# Mutating a minibinder against an Agrococcus diphosphokinase

The target is 2-amino-4-hydroxy-6-hydroxymethyldihydropteridine diphosphokinase from Agrococcus, an enzyme of folate biosynthesis. The site is a largely helical surface, where a 75-residue minibinder rests its second and third helices.

Target sequence: MLREAEAVLSIGANLGDRAALVRRAIDLLDRAPGIRVTARSGLWESPAWKPDGADGAPDYVNAVAIVRTTLEPLALLHAVHAIEDALGRVRLERFGDRTMDVDVVAYDRVASDDPVLTLPHPRAHERQFVLQPWLELQPDAELPGHGGIAELAEYAHGDVWPYREARA

Starting binder: DEIDEIIAILEKALKNTNDKNVVFIIMILIIEAYLERAKEREEEGEDDEVDEDIIKLIELYDKAYEVYEELKKQQ

The two are predicted to dock like this:
């Protein structure tokens, strides 16, 4: 008997055609066996994470997608990784550079401390670039163990603003 | 061309072995071959073919993980 779950995915890109990469990743998720995208946010921009003090790193373009899936959490993670790897290979040439991230933020109400896939994502509650696009889609959503995402967004870190397409 | 032939050879080899360690190695090689083919097709503007390769990669990643987990249980 196949069971469907709802998952919240966060997608971000900071190199190349960032908006196209984010949109392409969501399109591929929708075409993947066992995954169906039921909602996708608008695009948002956020500052790049800078652990090494690298000034001038390109801003991220971010979105959230809500999916229905028959995949178990680890199988969903593998699908996400395949898309990350493929889009990094085909769109960008540089080894070692991270250019796209797809994260599993939540999978139904599952809570897990598995270091391979911690659910909910251990830092989603702190990240405006996750919470603001998610709030756009599901304002009443809750993050297991953390509470309502609207309240979390009041205290989350980081700047995020709507992405604006360059004029053609 | 050459990458298509490599994929065909590796997929045939996969069907002809039951040794889980060899199966896992062949799957990793197939994954790398598909990644390279997707890159070539992107450079040639073959967008639909790139997408098809990526969909196949999703299935391959999941299958490779299953084999890896079976190998861990045998340790």
């Amino acid at each position: 008997m196949l069971r469907e779950a709802e998952a919240v995915l966060s997608i971000g890109a900071n190199l190349g055609d960032r908006a196209a990469l984010v949109r392409r990743a969501i399109d591929l998720l929708d075409r993947a066996p066992g995954i169906r995208v039921t909602a996708r946010s608008g695009l948002w921009e956020s500052p790049a994470w800078k652990p090494d003090g690298a000034d001038g790193a390109p801003d991220y373009v971010n979105a959230v997608a809500i999916v229905r899936t028959t995949l178990e959490p680890l199988a969903l993670l593998h699908a996400v990784h395949a898309i990350e790897d493929a889009l990094g290979r085909v769109r960008l040439e540089r080894f070692g550079d991270r250019t796209m991230d797809v994260d599993v933020v939540a999978y139904d109400r599952v809570a897990s401390d598995d270091p391979v896939l911690t659910l909910p994502h251990p830092r989603a509650h702190e990240r405006q670039f996750v919470l603001q696009p998610w709030l756009e889609l599901q304002p009443d959503a809750e993050l297991p163990g953390h509470g309502g995402i609207a309240e979390l967004a009041e205290y989350a870190h980081g700047d995020v603003w709507p992405y604006r397409e360059a004029r053609a | 061309d050459e990458i298509d032939e490599i994929i065909a050879i590796l997929e045939k080899a996969l069907k002809n072995t039951n040794d889980k360690n060899v199966v896992f190695i062949i799957m990793i090689l197939i994954i790398e071959a598909y990644l390279e083919r997707a890159k070539e097709r992107e450079e040639e503007g073959e967008d639909d073919e790139v997408d098809e390769d990526i969909i196949k990669l999703i299935e391959l990643y999941d299958k490779a993980y299953e084999v890896y987990e079976e190998l861990k249980k045998q340790q």

All structures and outcomes here are computed, and none is measured. Each mutant is compared with the reference, the best design up to that point. Mutations are always in the binder.

## L35M + D51E

Binder Leu35 packs on target Ala86 and Arg89, while Asp51 forms salt bridges with target Arg24 and Arg31 and touches Leu28. Binding-wise, the mutant is predicted to be severely impaired. It has no reliable pose, so contacts cannot explain why two conservative mutations cost so much.

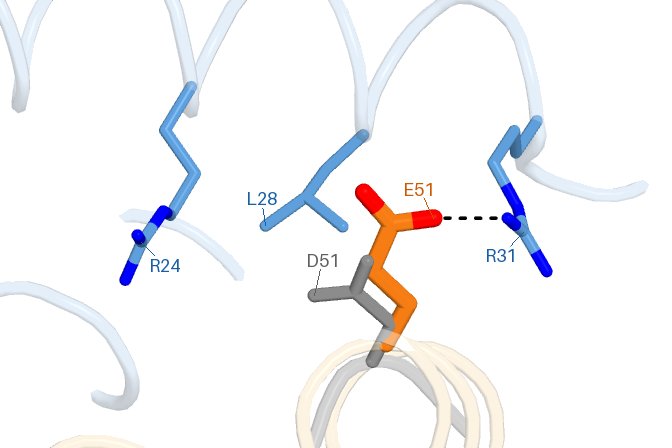
D51E beside target Arg24, Leu28 and Arg31, with the old side chain gray, the new one orange and target residues blue. Here and below, any dashes link polar atoms that lie close in one sampled model; the text goes by what most predictions agree on, which may be fewer bonds.

## E43Q + I54M

Binder Glu43 has no lasting contact, whereas Ile54 lies against target Leu28 and Ala86. According to the prediction, the pair makes the binder far worse at holding the target. No dependable placement emerges; flexible methionine may fit this nonpolar patch less well than branched isoleucine.

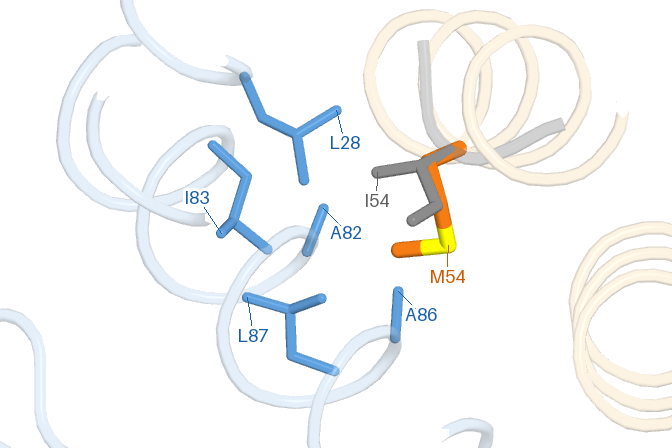
I54M overlaid on the reference pose, near target Leu28, Ile83 and Ala86.

## E36R + D47Q + D51Q + E59R

Binder Glu36 pairs with target Arg89, and Asp51 with Arg24 and Arg31; Asp47 and Glu59 only graze target Arg24 and Pro33, respectively. This mutant is a much weaker predicted binder than the reference. Its pose is uncertain, but removing four acids and adding two arginines plausibly clashes with an arginine-rich surface.

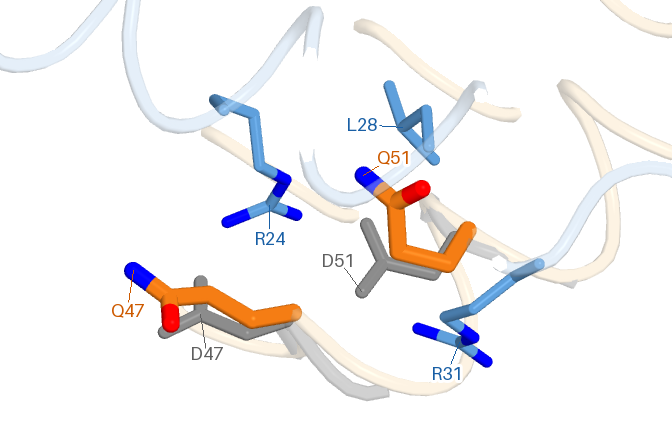
D51Q and D47Q overlaid on the reference pose, near target Arg24, Leu28 and Arg31.

## E32K + L35D

Binder Glu32 forms a salt bridge with target Arg89, on which Leu35 also packs. Predicted binding is about unchanged, and the reference stays. Lys32 makes no steady contact, but Asp35 takes up a salt bridge with Arg89, which may offset the loss.

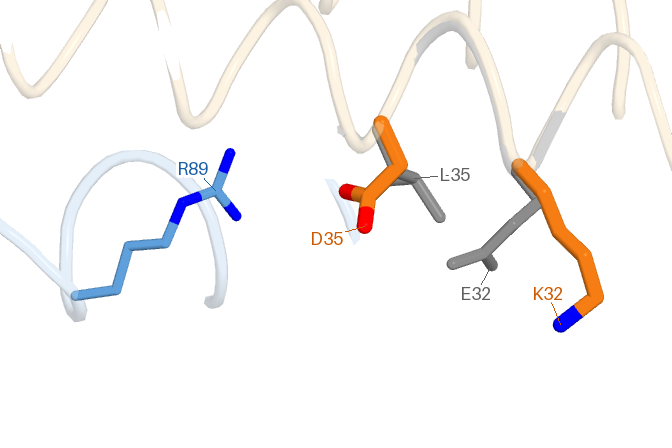
L35D and E32K near target Arg89, with the old binder overlaid on the new pose.

## A38I + E43A + D53S + Y61R

Binder Ala38 brushes target Val90, and Glu43 and Asp53 have no steady partners. Tyr61 packs on target His81, Ala82 and Asp85, hydrogen-bonding to the last. The mutant is predicted to hold the target far less well. Without a trustworthy pose, none of the four mutations can be singled out.

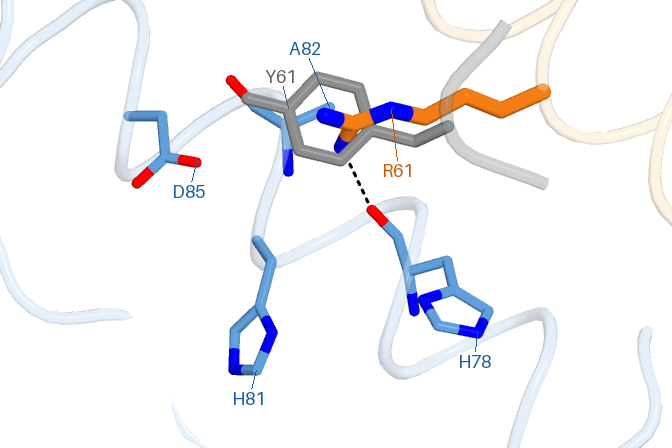
Y61R beside target His78, His81, Ala82 and Asp85.

## L35W + D51V

Binder Leu35 rests on target Ala86 and Arg89, and Asp51 bridges Arg24 and Arg31. The mutant is expected to be a far weaker binder. No clear pose results. Valine cannot form salt bridges, and tryptophan may be too bulky.

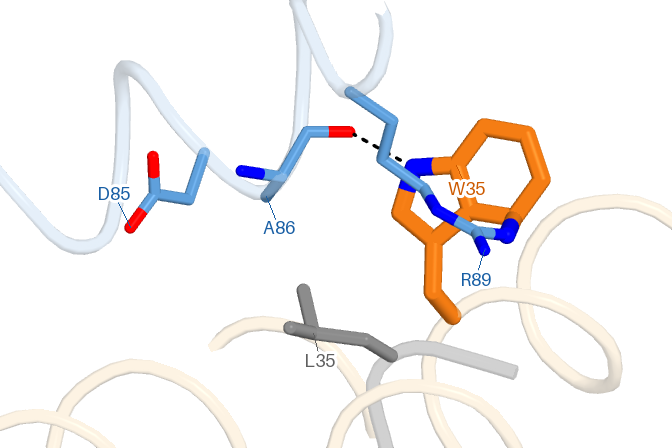
L35W beside target Asp85, Ala86 and Arg89.

## E32W + L35V + K39R + I55V

Binder Glu32, Leu35 and Lys39 all meet target Arg89, with Leu35 also touching Ala86 and Lys39 pairing with Glu93. Ile55 packs on target Arg31 and Pro33. Modelled binding is heavily impaired. The pose is unresolved, though losing an acid and shortening two packing side chains could both contribute.

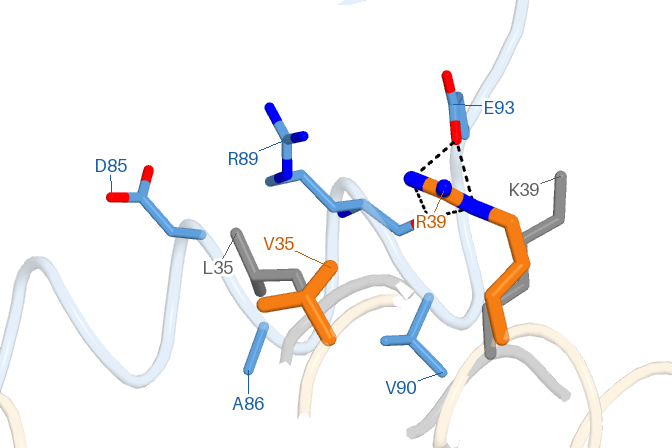
K39R and L35V near target Ala86, Arg89 and Glu93.

## Y61R + D62V

Binder Tyr61 lies on target His81 and Ala82 and hydrogen-bonds to Asp85, while Asp62 scarcely reaches Ala75 and His78. According to the prediction, this pair makes the binder far better at holding the target, and it becomes the reference.

Arg61 forms a salt bridge with target Asp85 and packs on His78, His81 and Ala82. Val62 settles on target Leu71 and Ala79, and binder Tyr65 gains Ala75. Matching a charge and replacing an acid beside a nonpolar patch probably both help. Y61R also appeared in the earlier four-mutation set, so it guarantees nothing by itself.

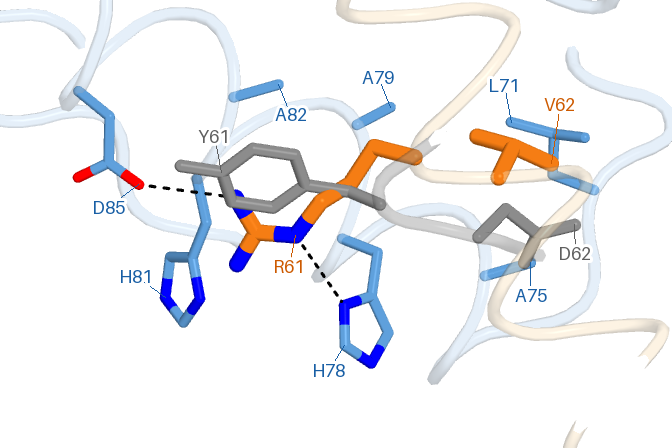
Y61R and D62V among target Leu71, His78, Ala79, His81 and Asp85.

## L35M + K39M

Binder Leu35 packs on target Ala86 and Arg89, and Lys39 now only skims Val90. The mutant is a stronger predicted binder and is carried forward. Met35 keeps the leucine's partners, while Met39 packs on target Arg89 and Val90. Methionine may suit the arginine's hydrocarbon stem without repelling its charge. L35M is evidently tolerated here, which casts suspicion on D51E in the first mutant, although the background differs.

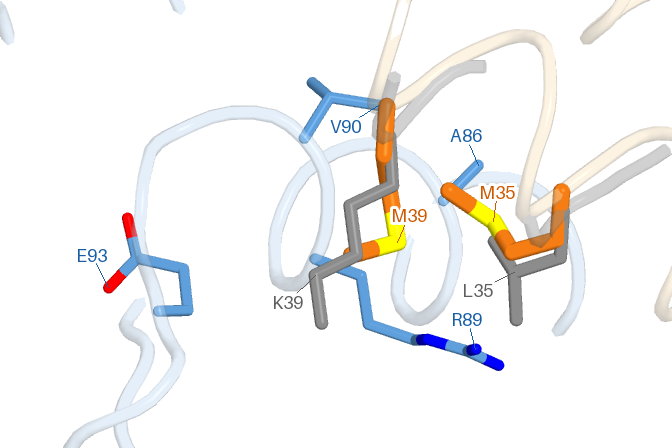
L35M and K39M beside target Ala86, Arg89 and Val90.

## L57A + E59K

Binder Leu57 lightly touches target Ala82 and Ala86, and Glu59 packs on Pro33. Binding-wise, the prediction is a large impairment. Ala57 loses contact, Lys59 keeps Pro33, and binder Arg61 leaves target His78. These small shifts explain little; leucine may support the binder's own fold, or the added positive charge may be unwelcome.

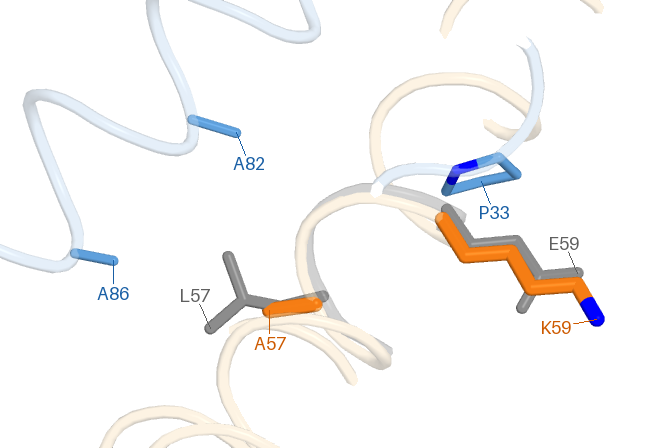
E59K and L57A near target Pro33, Ala82 and Ala86.

## M39Q + I58F

Binder Met39 covers target Arg89 and Val90, while Ile58 sits on Ala79, Ala82 and Ile83. The pair is computed to make the binder far worse at holding the target. Gln39 retains only glancing contacts. Phe58 keeps target Ala79 but trades its other partners for Ala32, Pro33, Ile35 and Leu71, and the salt bridge from binder Glu32 to Arg89 disappears. The ring may be too large for the isoleucine's place, despite touching more residues.

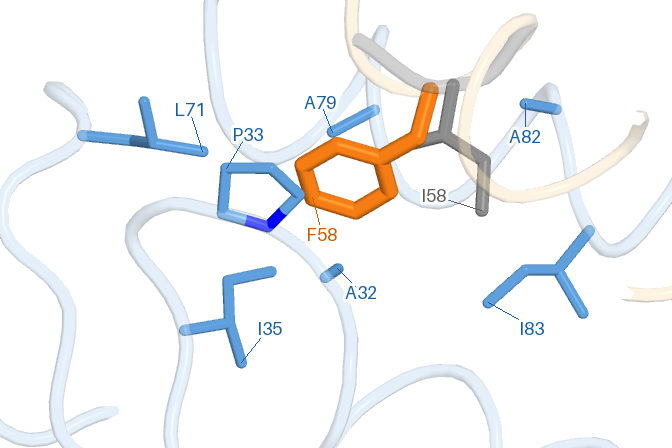
I58F among target Pro33, Leu71, Ala79, Ala82 and Ile83.

## E52W + Y65R

Binder Glu52 grazes target Arg31, and Tyr65 lies across Leu74, Ala75 and His78. Against the reference, this is a much weaker binder in the prediction. Trp52 also just grazes Arg31, while Arg65 loses Ala75. A charged chain likely covers this patch less well than a ring.

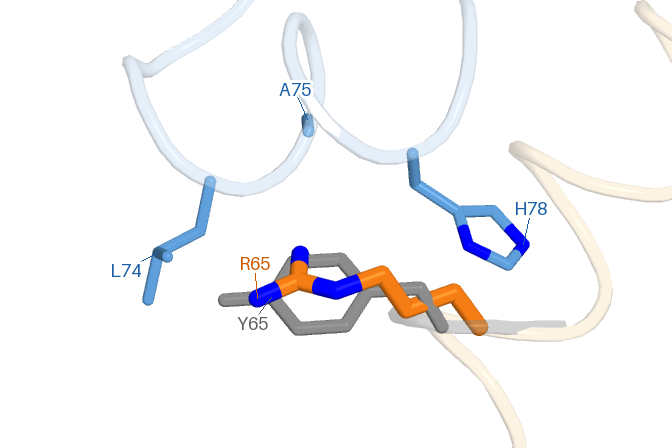
Y65R beside target Leu74, Ala75 and His78.

## A38K + Y65T

Binder Ala38 is barely in reach of target Val90, and Tyr65 covers Leu74, Ala75 and His78. Predicted binding is impaired. Thr65 keeps the same partners, presumably over less area. Lys38 packs on target Ala86 and hydrogen-bonds to its backbone, but binder Glu32, Met35 and Met39 all lose Arg89, perhaps disturbed by the new positive charge.

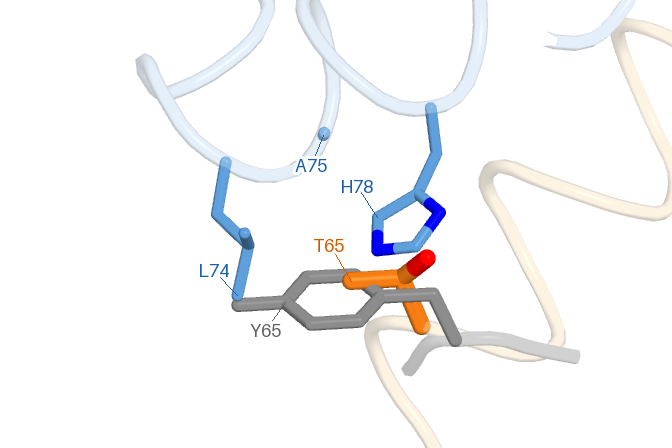
Y65T beside target Leu74, Ala75 and His78.

## I30L + A38M + E42D + V50S

Binder Ile30 has no steady contact, Ala38 brushes target Val90, and Val50 brushes Arg24 and Val90. Glu42 pairs with target Arg24 and packs on Val90. According to the prediction, these mutations make the binder better at holding the target, and the mutant becomes the reference.

Leu30 stays off the interface, Met38 packs on target Ala86, Asp42 keeps both partners, and Ser50 hydrogen-bonds to Arg24. The added packing and hydrogen bond may outweigh the losses, which include the salt bridge from binder Glu32 to target Arg89. No single mutation can be credited.

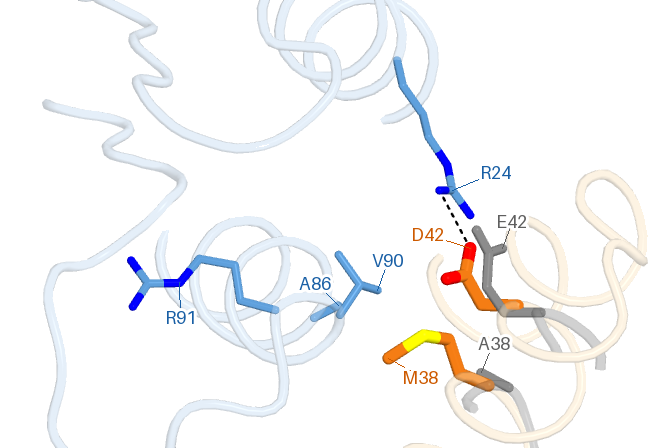
E42D and A38M near target Arg24, Ala86 and Val90.

## D51M + V62Y

Binder Asp51 pairs with target Arg24 and touches Leu28, while Val62 packs on Leu71 and Ala79. The mutant is a far weaker predicted binder. Met51 spreads over target Arg24, Asp27, Leu28 and Arg31 without a salt bridge, and Tyr62 shifts to Ala75 and His78. The new packing apparently cannot replace the charge pair and the valine's compact fit.

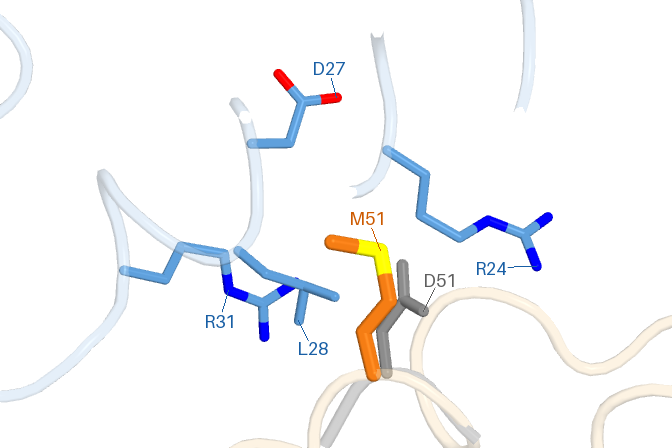
D51M among target Arg24, Asp27, Leu28 and Arg31.

## I55K + Y65F

Binder Ile55 packs on target Leu28 and Arg31, and Tyr65 on Leu74, Ala75 and His78. In the model, binding is impaired. Phe65 keeps all the tyrosine's partners, whereas Lys55 leaves Leu28 and scarcely meets Arg31. Lost packing at position 55 is the likelier cause, though a role for the tyrosine hydroxyl is not excluded.

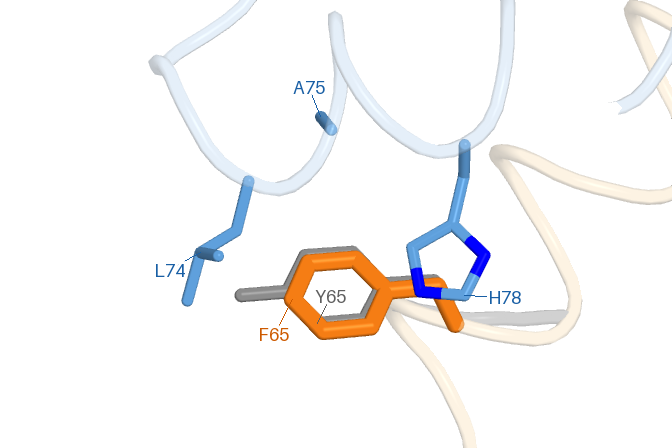
Y65F beside target Leu74, Ala75 and His78.

## What the target wants from a binder

The best design combines Y61R + D62V, L35M + K39M and I30L + A38M + E42D + V50S. It is predicted to bind far better than the start, with a confidently modelled interface.

Final binder: DEIDEIIAILEKALKNTNDKNVVFIIMILLIEAYMERMMERDEEGEDDESDEDIIKLIELRVKAYEVYEELKKQQ

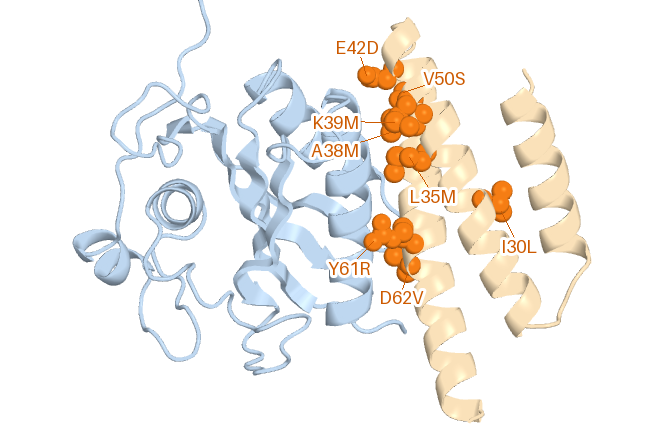
The final complex, with the target pale blue, the binder pale orange and side chains that differ from the start as orange spheres.

The predictions favor a center of compact, branched side chains: binder Ile54, Ile55, Ile58 and Val62 over target Leu28, Ala32, Leu71, Ala79, Ile83 and Ala86. Beside it, they favor methionines at binder positions 35, 38 and 39 against target Ala86 and Arg89, and Tyr65 across target Leu74, Ala75 and His78.

At the edges, they favor complementary polar groups. Binder Arg61 pairs with target Asp85, while binder Asp42, Ser50 and Asp51 converge on target Arg24. Every mutant replacing Asp51, even with glutamate, is predicted to bind far worse.

The predictions disfavor large rings at binder positions 58 and 62, lysine at 55, positive charge at 59, and replacing Tyr65. Since mutations always come in groups, these preferences remain inferences from combinations.